# Shaping a minibinder against a surface-adhesin protein E-like domain

The binder covers a stretch of β-strands, with neighbouring loops and a helix, on a surface-adhesin protein E-like domain-containing protein from Nitrosomonadales. All structures and binding outcomes here are computed, not measured.

Target sequence: MKKLLLILILALMNTNAIAEWTAVKWDHEDGGLTLYVDHATIRKENNRVKMLSLTDFEVIEKNETDLFSSRTQNEFDCEGKKMRQLYYALYSGSMGKGKMEHSNSEHLKWMPVKSGSMEEAMWTIACGKKA

Starting binder, 94 residues: MEIIITVTPEKDSKDSSKYKLTVDSVDELLKDFIKDFIKYVKSIVDKNVTPLSKEDQELIKRYIVFIWFQLKFLNIDSLTMKFTLNGTEVKIEV

The predicted pose of the binder on its target:
Amino acid sequence: MKKLLLILILALMNTNAIAEWTAVKWDHEDGGLTLYVDHATIRKENNRVKMLSLTDFEVIEKNETDLFSSRTQNEFDCEGKKMRQLYYALYSGSMGKGKMEHSNSEHLKWMPVKSGSMEEAMWTIACGKKA
Amino acid sequence: MEIIITVTPEKDSKDSSKYKLTVDSVDELLKDFIKDFIKYVKSIVDKNVTPLSKEDQELIKRYIVFIWFQLKFLNIDSLTMKFTLNGTEVKIEV
């Protein structure tokens, strides 16, 4: 009984190791990409929030289709309505699959979140705001 | 607003395989988004003698698409990216 309880606890702890991507919609959404966020990665520390996002790219050229993706960790300033990119990685396949082609952990500068942007959709989710 | 990114072989060098990366931007906020792109493209170009492999060309193209989508969310009306690979100009417009 203690081993079964431990297995259940480890299984519950490991549920956060599997990314659960939720598609995100926003105003002026165009074709060619799909934005996802992982709600389980939301980490709030006072007015600052970190969250992972994933973007799937579909590029169609002359009857050839290239599918690749990026994963990005962003930090949001909820009161200031700002964000910055902390980390990104490019993958050779969709949904963060395949080879990691490039990554960068250099933090970008804080930038305002503009109305109608994909960044506003992410900020709204990360900060728990109404859309 | 227009961002021009040009990767051009160095004309003043005896080694015609070398490339020059030039960034011309009118928006200071956009410079941070493209700095890593410039650094990444330079690292790929600098490691190849000539010509760039098909794999490296595909990596550059995918990274250009990634940067294009990041900049698109800033409500930029147009973005032109130009670069030259082995004497061939590659142009990507948004």
């Amino acid at each position: 009984m203690k081993k079964l309880l431990l297995i259940l606890i480890l299984a519950l702890m490991n549920t956060n190791a599997i990314a659960e991507w939720t598609a995100v919609k926003w105003d002026h959404e165009d074709g060619g990409l799909t934005l996802y966020v992982d709600h389980a990665t939301i980490r709030k520390e006072n007015n600052r929030v970190k969250m992972l996002s994933l973007t799937d790219f579909e590029v169609i050229e002359k009857n050839e289709t290239d599918l690749f993706s990026s994963r990005t960790q962003n930090e949001f300033d909820c009161e200031g309505k700002k964000m910055r990119q902390l980390y990104y990685a490019l993958y050779s396949g969709s949904m963060g699959k395949g080879k990691m082609e490039h990554s960068n952990s250099e933090h970008l500068k804080w930038m305002p979140v503009k109305s109608g942007s994909m960044e506003e959709a992410m900020w709204t989710i990360a900060c728990g705001k109404k859309a | 607003m227009e961002i021009i990114i040009t990767v051009t072989p160095e004309k003043d060098s005896k080694d015609s395989s070398k490339y020059k990366l030039t960034v011309d931007s009118v928006d200071e906020l956009l410079k941070d988004f493209i700095k890593d792109f410039i650094k990444y493209v330079k690292s790929i170009v600098d490691k190849n003698v000539t010509p760039l492999s098909k794999e490296d060309q595909e990596l550059i193209k995918r990274y250009i698409v990634f940067i294009w989508f990041q900049l698109k969310f800033l409500n930029i009306d147009s973005l032109t990216m130009k670069f030259t690979l082995n004497g061939t100009e590659v142009k990507i417009e948004v």

Substitutions always refer to the binder. Each trial is compared with the parent sequence, the best design up to that point.

## The binder's two helices

Problem 1. Were the binder to carry R62L in helix 2, how would it be expected to fare?

Solution. Likely on par with the parent sequence, which stays. Neither arginine nor leucine yields a reliably placed binder, so there are no contacts to compare.

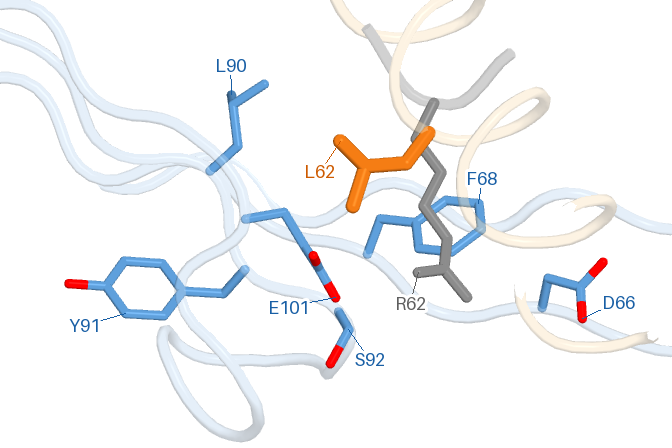
R62L near target F68, L90, S92 and E101, with the old side chain gray, the new one orange and target residues blue. Throughout, dashed lines are the polar contacts of just the one model drawn; the description keeps to bonds found in a majority of the models.

Problem 2. Would D36A in helix 1 change predicted binding?

Solution. Yes, it becomes far stronger, and D36A is carried forward. The binder now docks convincingly, yet A36 makes no lasting target contact. The effect may be indirect, since alanine favors a helix more than aspartate does.

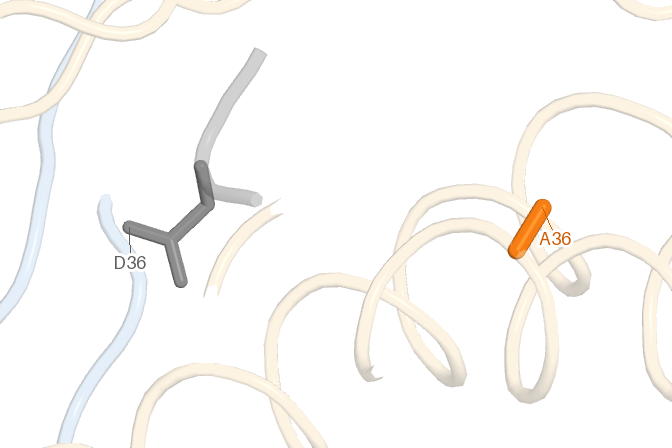
D36A, with the old binder laid onto the new pose and no target residue close enough to draw.

Problem 3. Does Y63E in helix 2 lose or gain predicted affinity?

Solution. It loses heavily in the model and is dropped. Y63 rests against target L90 and H102 and hydrogen-bonds to the backbone of target E101. With glutamate, no dependable pose remains. A negative charge probably sits badly beside a leucine and another glutamate.

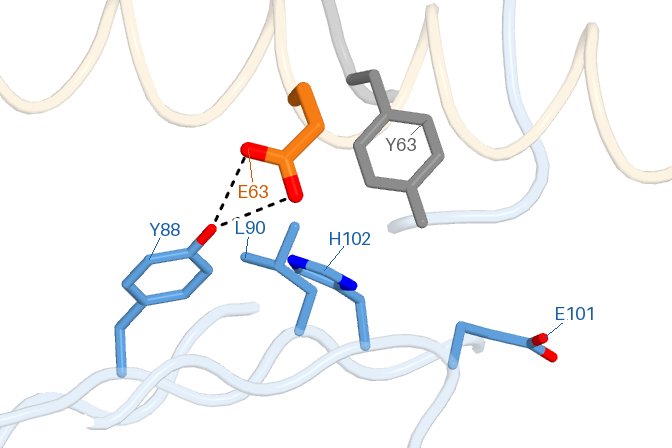
Y63E beside target Y88, L90, E101 and H102.

Problem 4. Are L59V, F66Q and F73Y in helix 2, with K82Q in strand 3, predicted to strengthen or weaken binding?

Solution. They are predicted to weaken it greatly and are discarded. In the parent sequence, L59 meets target E101, F66 nestles among target F57, S70, Y88 and L90, and F73 touches target D30 and L33. K82 makes a backbone hydrogen bond with target H102. The variant cannot be placed reliably. Polar glutamine seems ill suited to the largely hydrophobic surroundings of position 66, but no substitution is isolated.

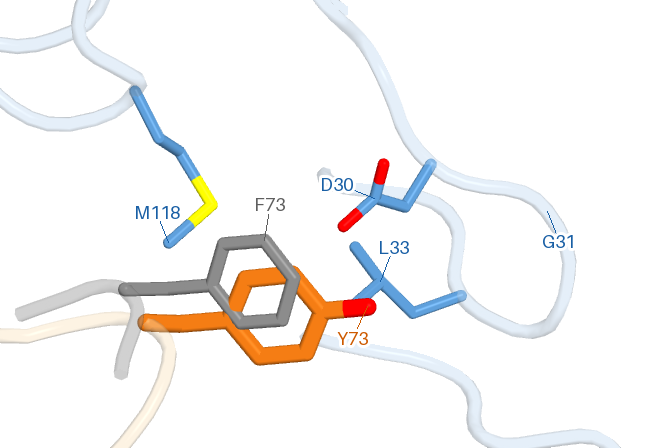
F73Y near target D30, L33 and M118, with the variant laid onto the earlier design's pose.

## Helix 2 and the loop that follows

Problem 5. Is predicted binding gained or reduced with N75H in the loop?

Solution. Gained, and N75H joins the parent sequence. Asparagine only grazes target M111, K114 and E119. Histidine lies against K114 and E119 and hydrogen-bonds to E119, so a larger polar side chain plausibly suits this charged edge. Elsewhere, binder W68 reaches target L33, while binder R62 leaves target S92 and binder T80 loses its backbone hydrogen bond with target N104.

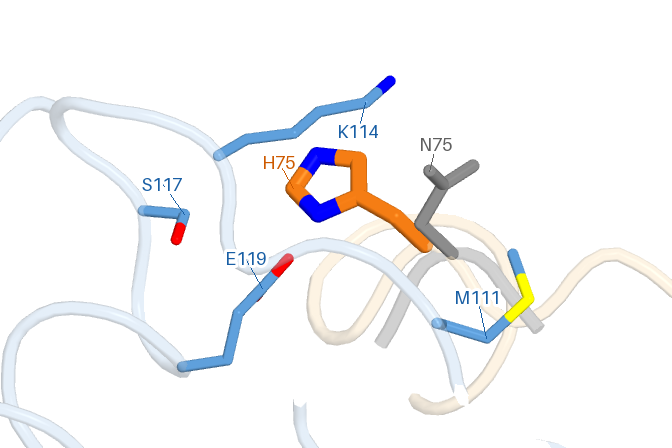
N75H beside target M111, K114, S117 and E119.

Problem 6. Is F66L in helix 2 likely to harm binding?

Solution. Yes, the predicted harm is large, and F66 stays. Its ring fits among target F57, S70, Y88 and L90, whereas leucine leaves the docking uncertain. Hydrophobicity alone appears insufficient: the site probably needs the ring's size and flat shape.

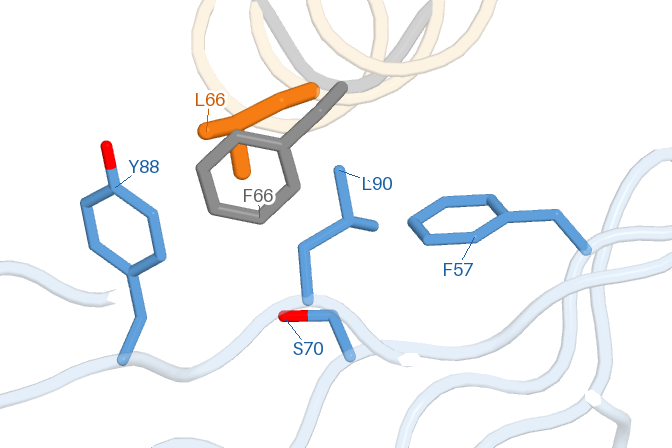
F66L among target F57, S70, Y88 and L90.

Problem 7. How would a binder with K14S in an early loop, Y63F and V65R in helix 2, and M81Y in strand 3 be expected to fare?

Solution. Likely worse, so the parent sequence stands. Position 14 has no regular target contact either way. F63 keeps target L90 and H102 and adds Y88, but lacks the hydroxyl and loses the hydrogen bond to target E101. R65 keeps target F57 and F68 but loses V59, and position 81 trades target H102 for Y88. Binder R62 also regains target S92, and binder S78 hydrogen-bonds to target K109. The missing bond or the charge beside aromatic rings could be costly, but their effects cannot be separated.

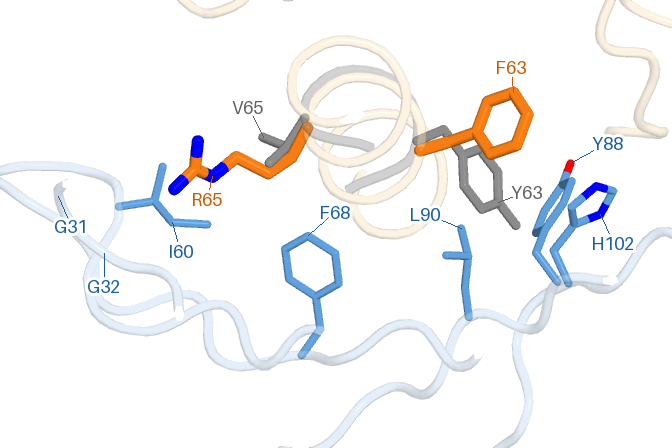
V65R and Y63F near target I60, F68, Y88, L90 and H102.

## Helix 1 and the flanks of helix 2

Problem 8. Would I34P and K35R in helix 1 change predicted binding?

Solution. Yes, it becomes stronger, and both are kept. Position 34 has no persistent target contact before or after, while R35 newly brushes target I60. Binder F33 now meets target V59 and binder K61 meets target D66. However, binder E58 approaches the like-charged target E61, and binder F73 leaves target M118. Proline might reshape the helix, but these mixed contacts do not clearly explain the gain.

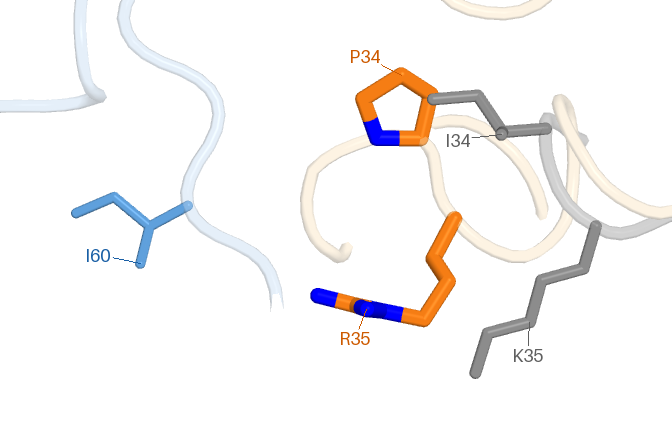
K35R and I34P with target I60, the old binder laid onto the new pose.

Problem 9. Does V65Y in helix 2 lose or gain predicted affinity?

Solution. Neither, and V65 stays. Valine touches target F57, V59 and F68, while tyrosine keeps only the latter two. Binder F33 also leaves target V59, and binder E58 no longer crowds target E61. The ring seems tolerated without adding anything.

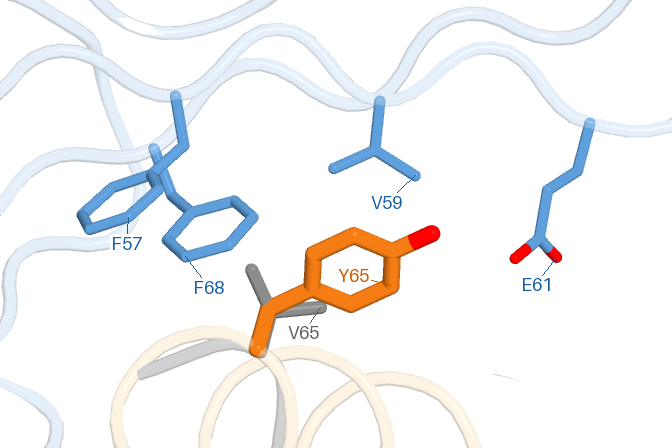
V65Y near target F57, V59, E61 and F68.

Problem 10. Is L74M in helix 2 predicted to strengthen or weaken binding?

Solution. Neither, so it is not adopted. Leucine contacts target M118, and the longer methionine also reaches target M83 and M122. Extra hydrophobic contact does not automatically improve a design.

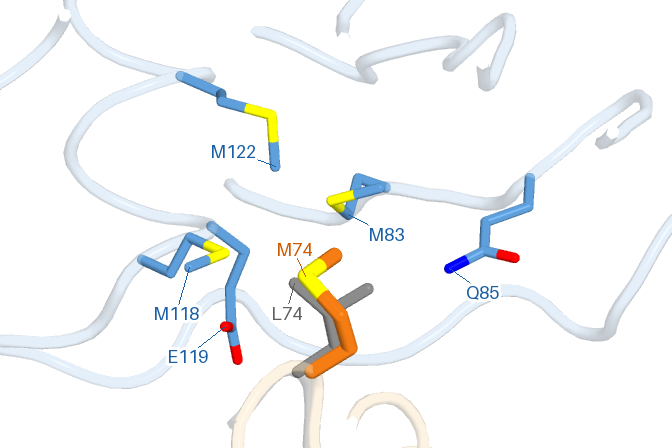
L74M beside target M83, M118 and M122.

Problem 11. Is predicted binding gained or reduced with Y63I and L74M in helix 2?

Solution. It is essentially unchanged, and the parent sequence remains. M74 again reaches all three target methionines. I63 only skims target L90 and H102 and loses the hydrogen bond to E101. Binder R62 gains target S92, while target E61 loses both its salt bridge with binder K61 and its unfavorable neighbour, binder E58. Tyrosine at 63 thus appears replaceable in this setting.

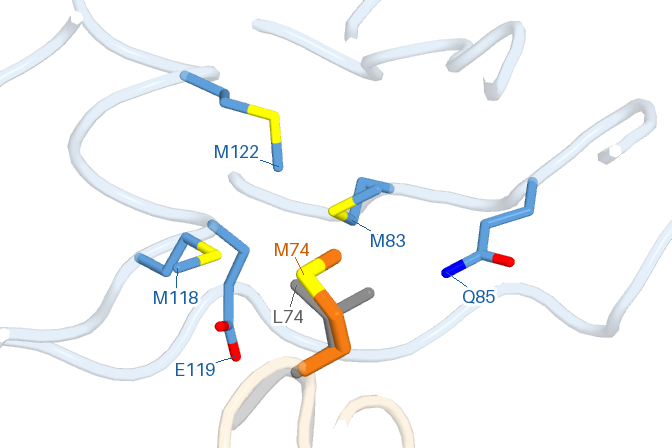
L74M near target M83, Q85, M118 and M122.

## From helix 2 into strand 3

Problem 12. Is D77Y in the loop likely to harm binding?

Solution. No, it is likely neutral, and D77 stays. Its salt bridge with target K109 gives way to a light touch between tyrosine and target M111. Binder F73 regains target M118 and binder E58 moves away from target E61, which may offset the loss.

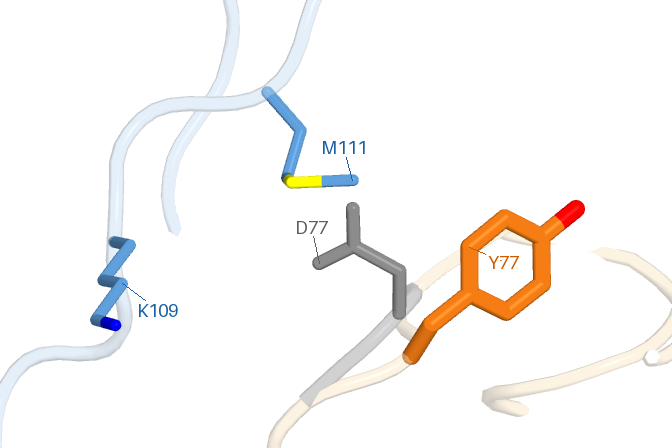
D77Y beside target K109 and M111.

Problem 13. How would a binder with F69L in helix 2 and F83V in strand 3 be expected to fare?

Solution. Likely far worse, and both are rejected. F69 sits against target L33, T55, F57 and M118, whereas F83 only grazes target H102. The variant has no trustworthy pose. Shrinking the well-surrounded F69 is the more obvious suspect, but F83V could also disturb the binder's fold.

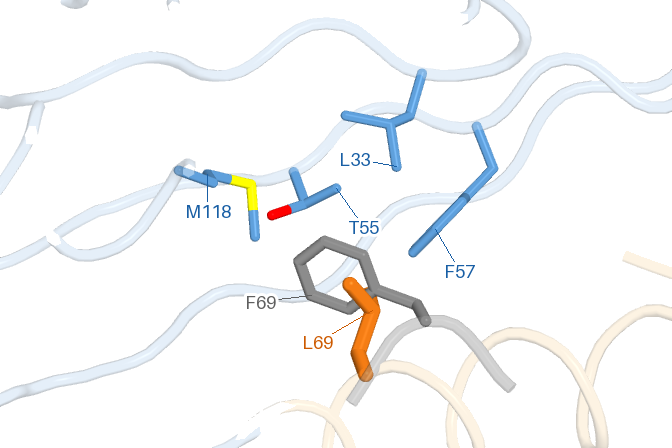
F69L among target L33, T55, F57 and M118.

Problem 14. Would L59R and F73V in helix 2, I76L in the loop and L79V in strand 3 change predicted binding?

Solution. Yes, it becomes stronger, and all four are carried forward. R59 keeps leucine's contact with target E101 and brings a complementary charge. V73 retains target L33 and exchanges H28 for M118. I76 leans on target L108, while L76 only lightly meets Q85, L108 and M111. Position 79 has no stable target contact either way. Binder F33, E58 and K61 move away from target V59, E61 and D66, respectively. Better charge matching or a better fit at 73 may help, but neither is isolated.

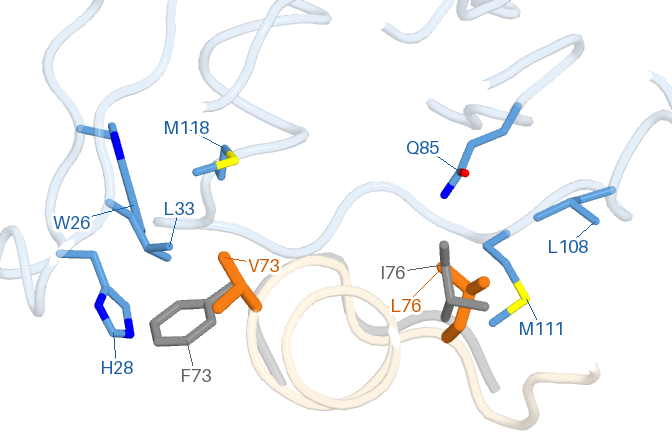
F73V and I76L near target H28, L33, L108, M111 and M118.

## The rim and centre of the interface

Problem 15. Does L30I in helix 1 lose or gain predicted affinity?

Solution. Neither, and L30 stays. Leucine's faint contact with target E61 disappears with isoleucine, and was probably too peripheral to matter.

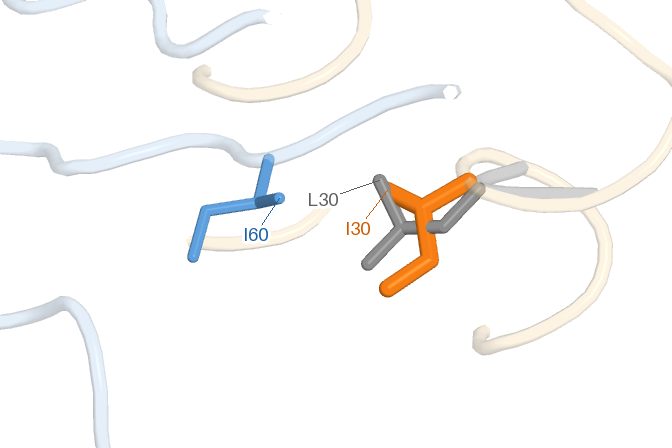
L30I near target I60.

Problem 16. Are Y63L and Q70H in helix 2, with M81N and K82H in strand 3, predicted to strengthen or weaken binding?

Solution. They are predicted to weaken it sharply and are dropped. Position 63 loses target L90, E101 and H102, position 81 loses target Y88 and H102, and position 82 loses its slight touch on H102. Q70's hydrogen bond to target Q85 is replaced by H70 bonding to and resting against target Y88. The binder shifts: its F66 leaves target F57 and S70 for H102, its W68 and F69 pick up F57 and S70 respectively, and its R59 leaves target E101. Losing several contacts around H102 together may unseat the helix.

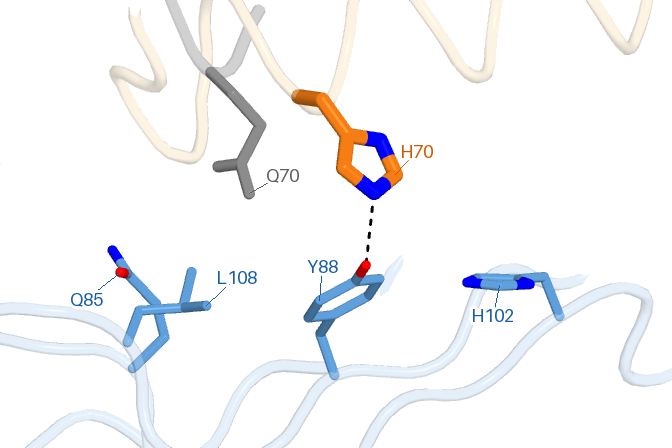
Q70H near target Q85, Y88, H102 and L108.

## What this target wants

The best design comes from trial 14 and carries I34P, K35R, D36A, L59R, F73V, N75H, I76L and L79V. It has a confidently modelled interface and far better predicted binding than the start.

Final binder: MEIIITVTPEKDSKDSSKYKLTVDSVDELLKDFPRAFIKYVKSIVDKNVTPLSKEDQERIKRYIVFIWFQLKVLHLDSVTMKFTLNGTEVKIEV

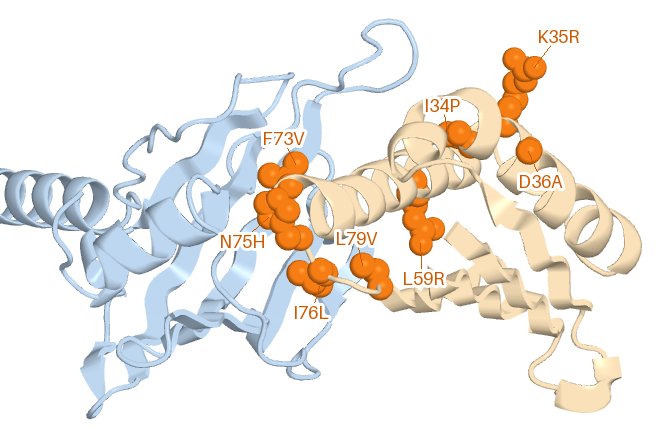
The final complex, with the target pale blue, the binder pale orange and side chains that differ from the start as orange spheres.

The predictions favor an aromatic centre on helix 2. Binder F66, among target F57, Y88 and L90, has the clearest support. F69, against target L33, F57 and M118, also looks worth keeping, though it was never changed alone. Binder V65, W68, V73 and L74 extend this hydrophobic face, and larger residues at 65 or longer ones at 74 bring no predicted benefit. Position 63 suits an uncharged, largely hydrophobic side chain, with binder M81 helping it cover target H102.

Around the edge, the favored design matches polar partners. Binder R59 and R62 face target E101, Q70 hydrogen-bonds to target Q85, H75 hydrogen-bonds to target E119, and the replaceable D77 pairs with target K109. Away from the interface, alanine is preferred to aspartate at binder position 36.

The predictions argue against shrinking the central rings, placing a negative charge at 63, or stripping several contacts around target H102 at once.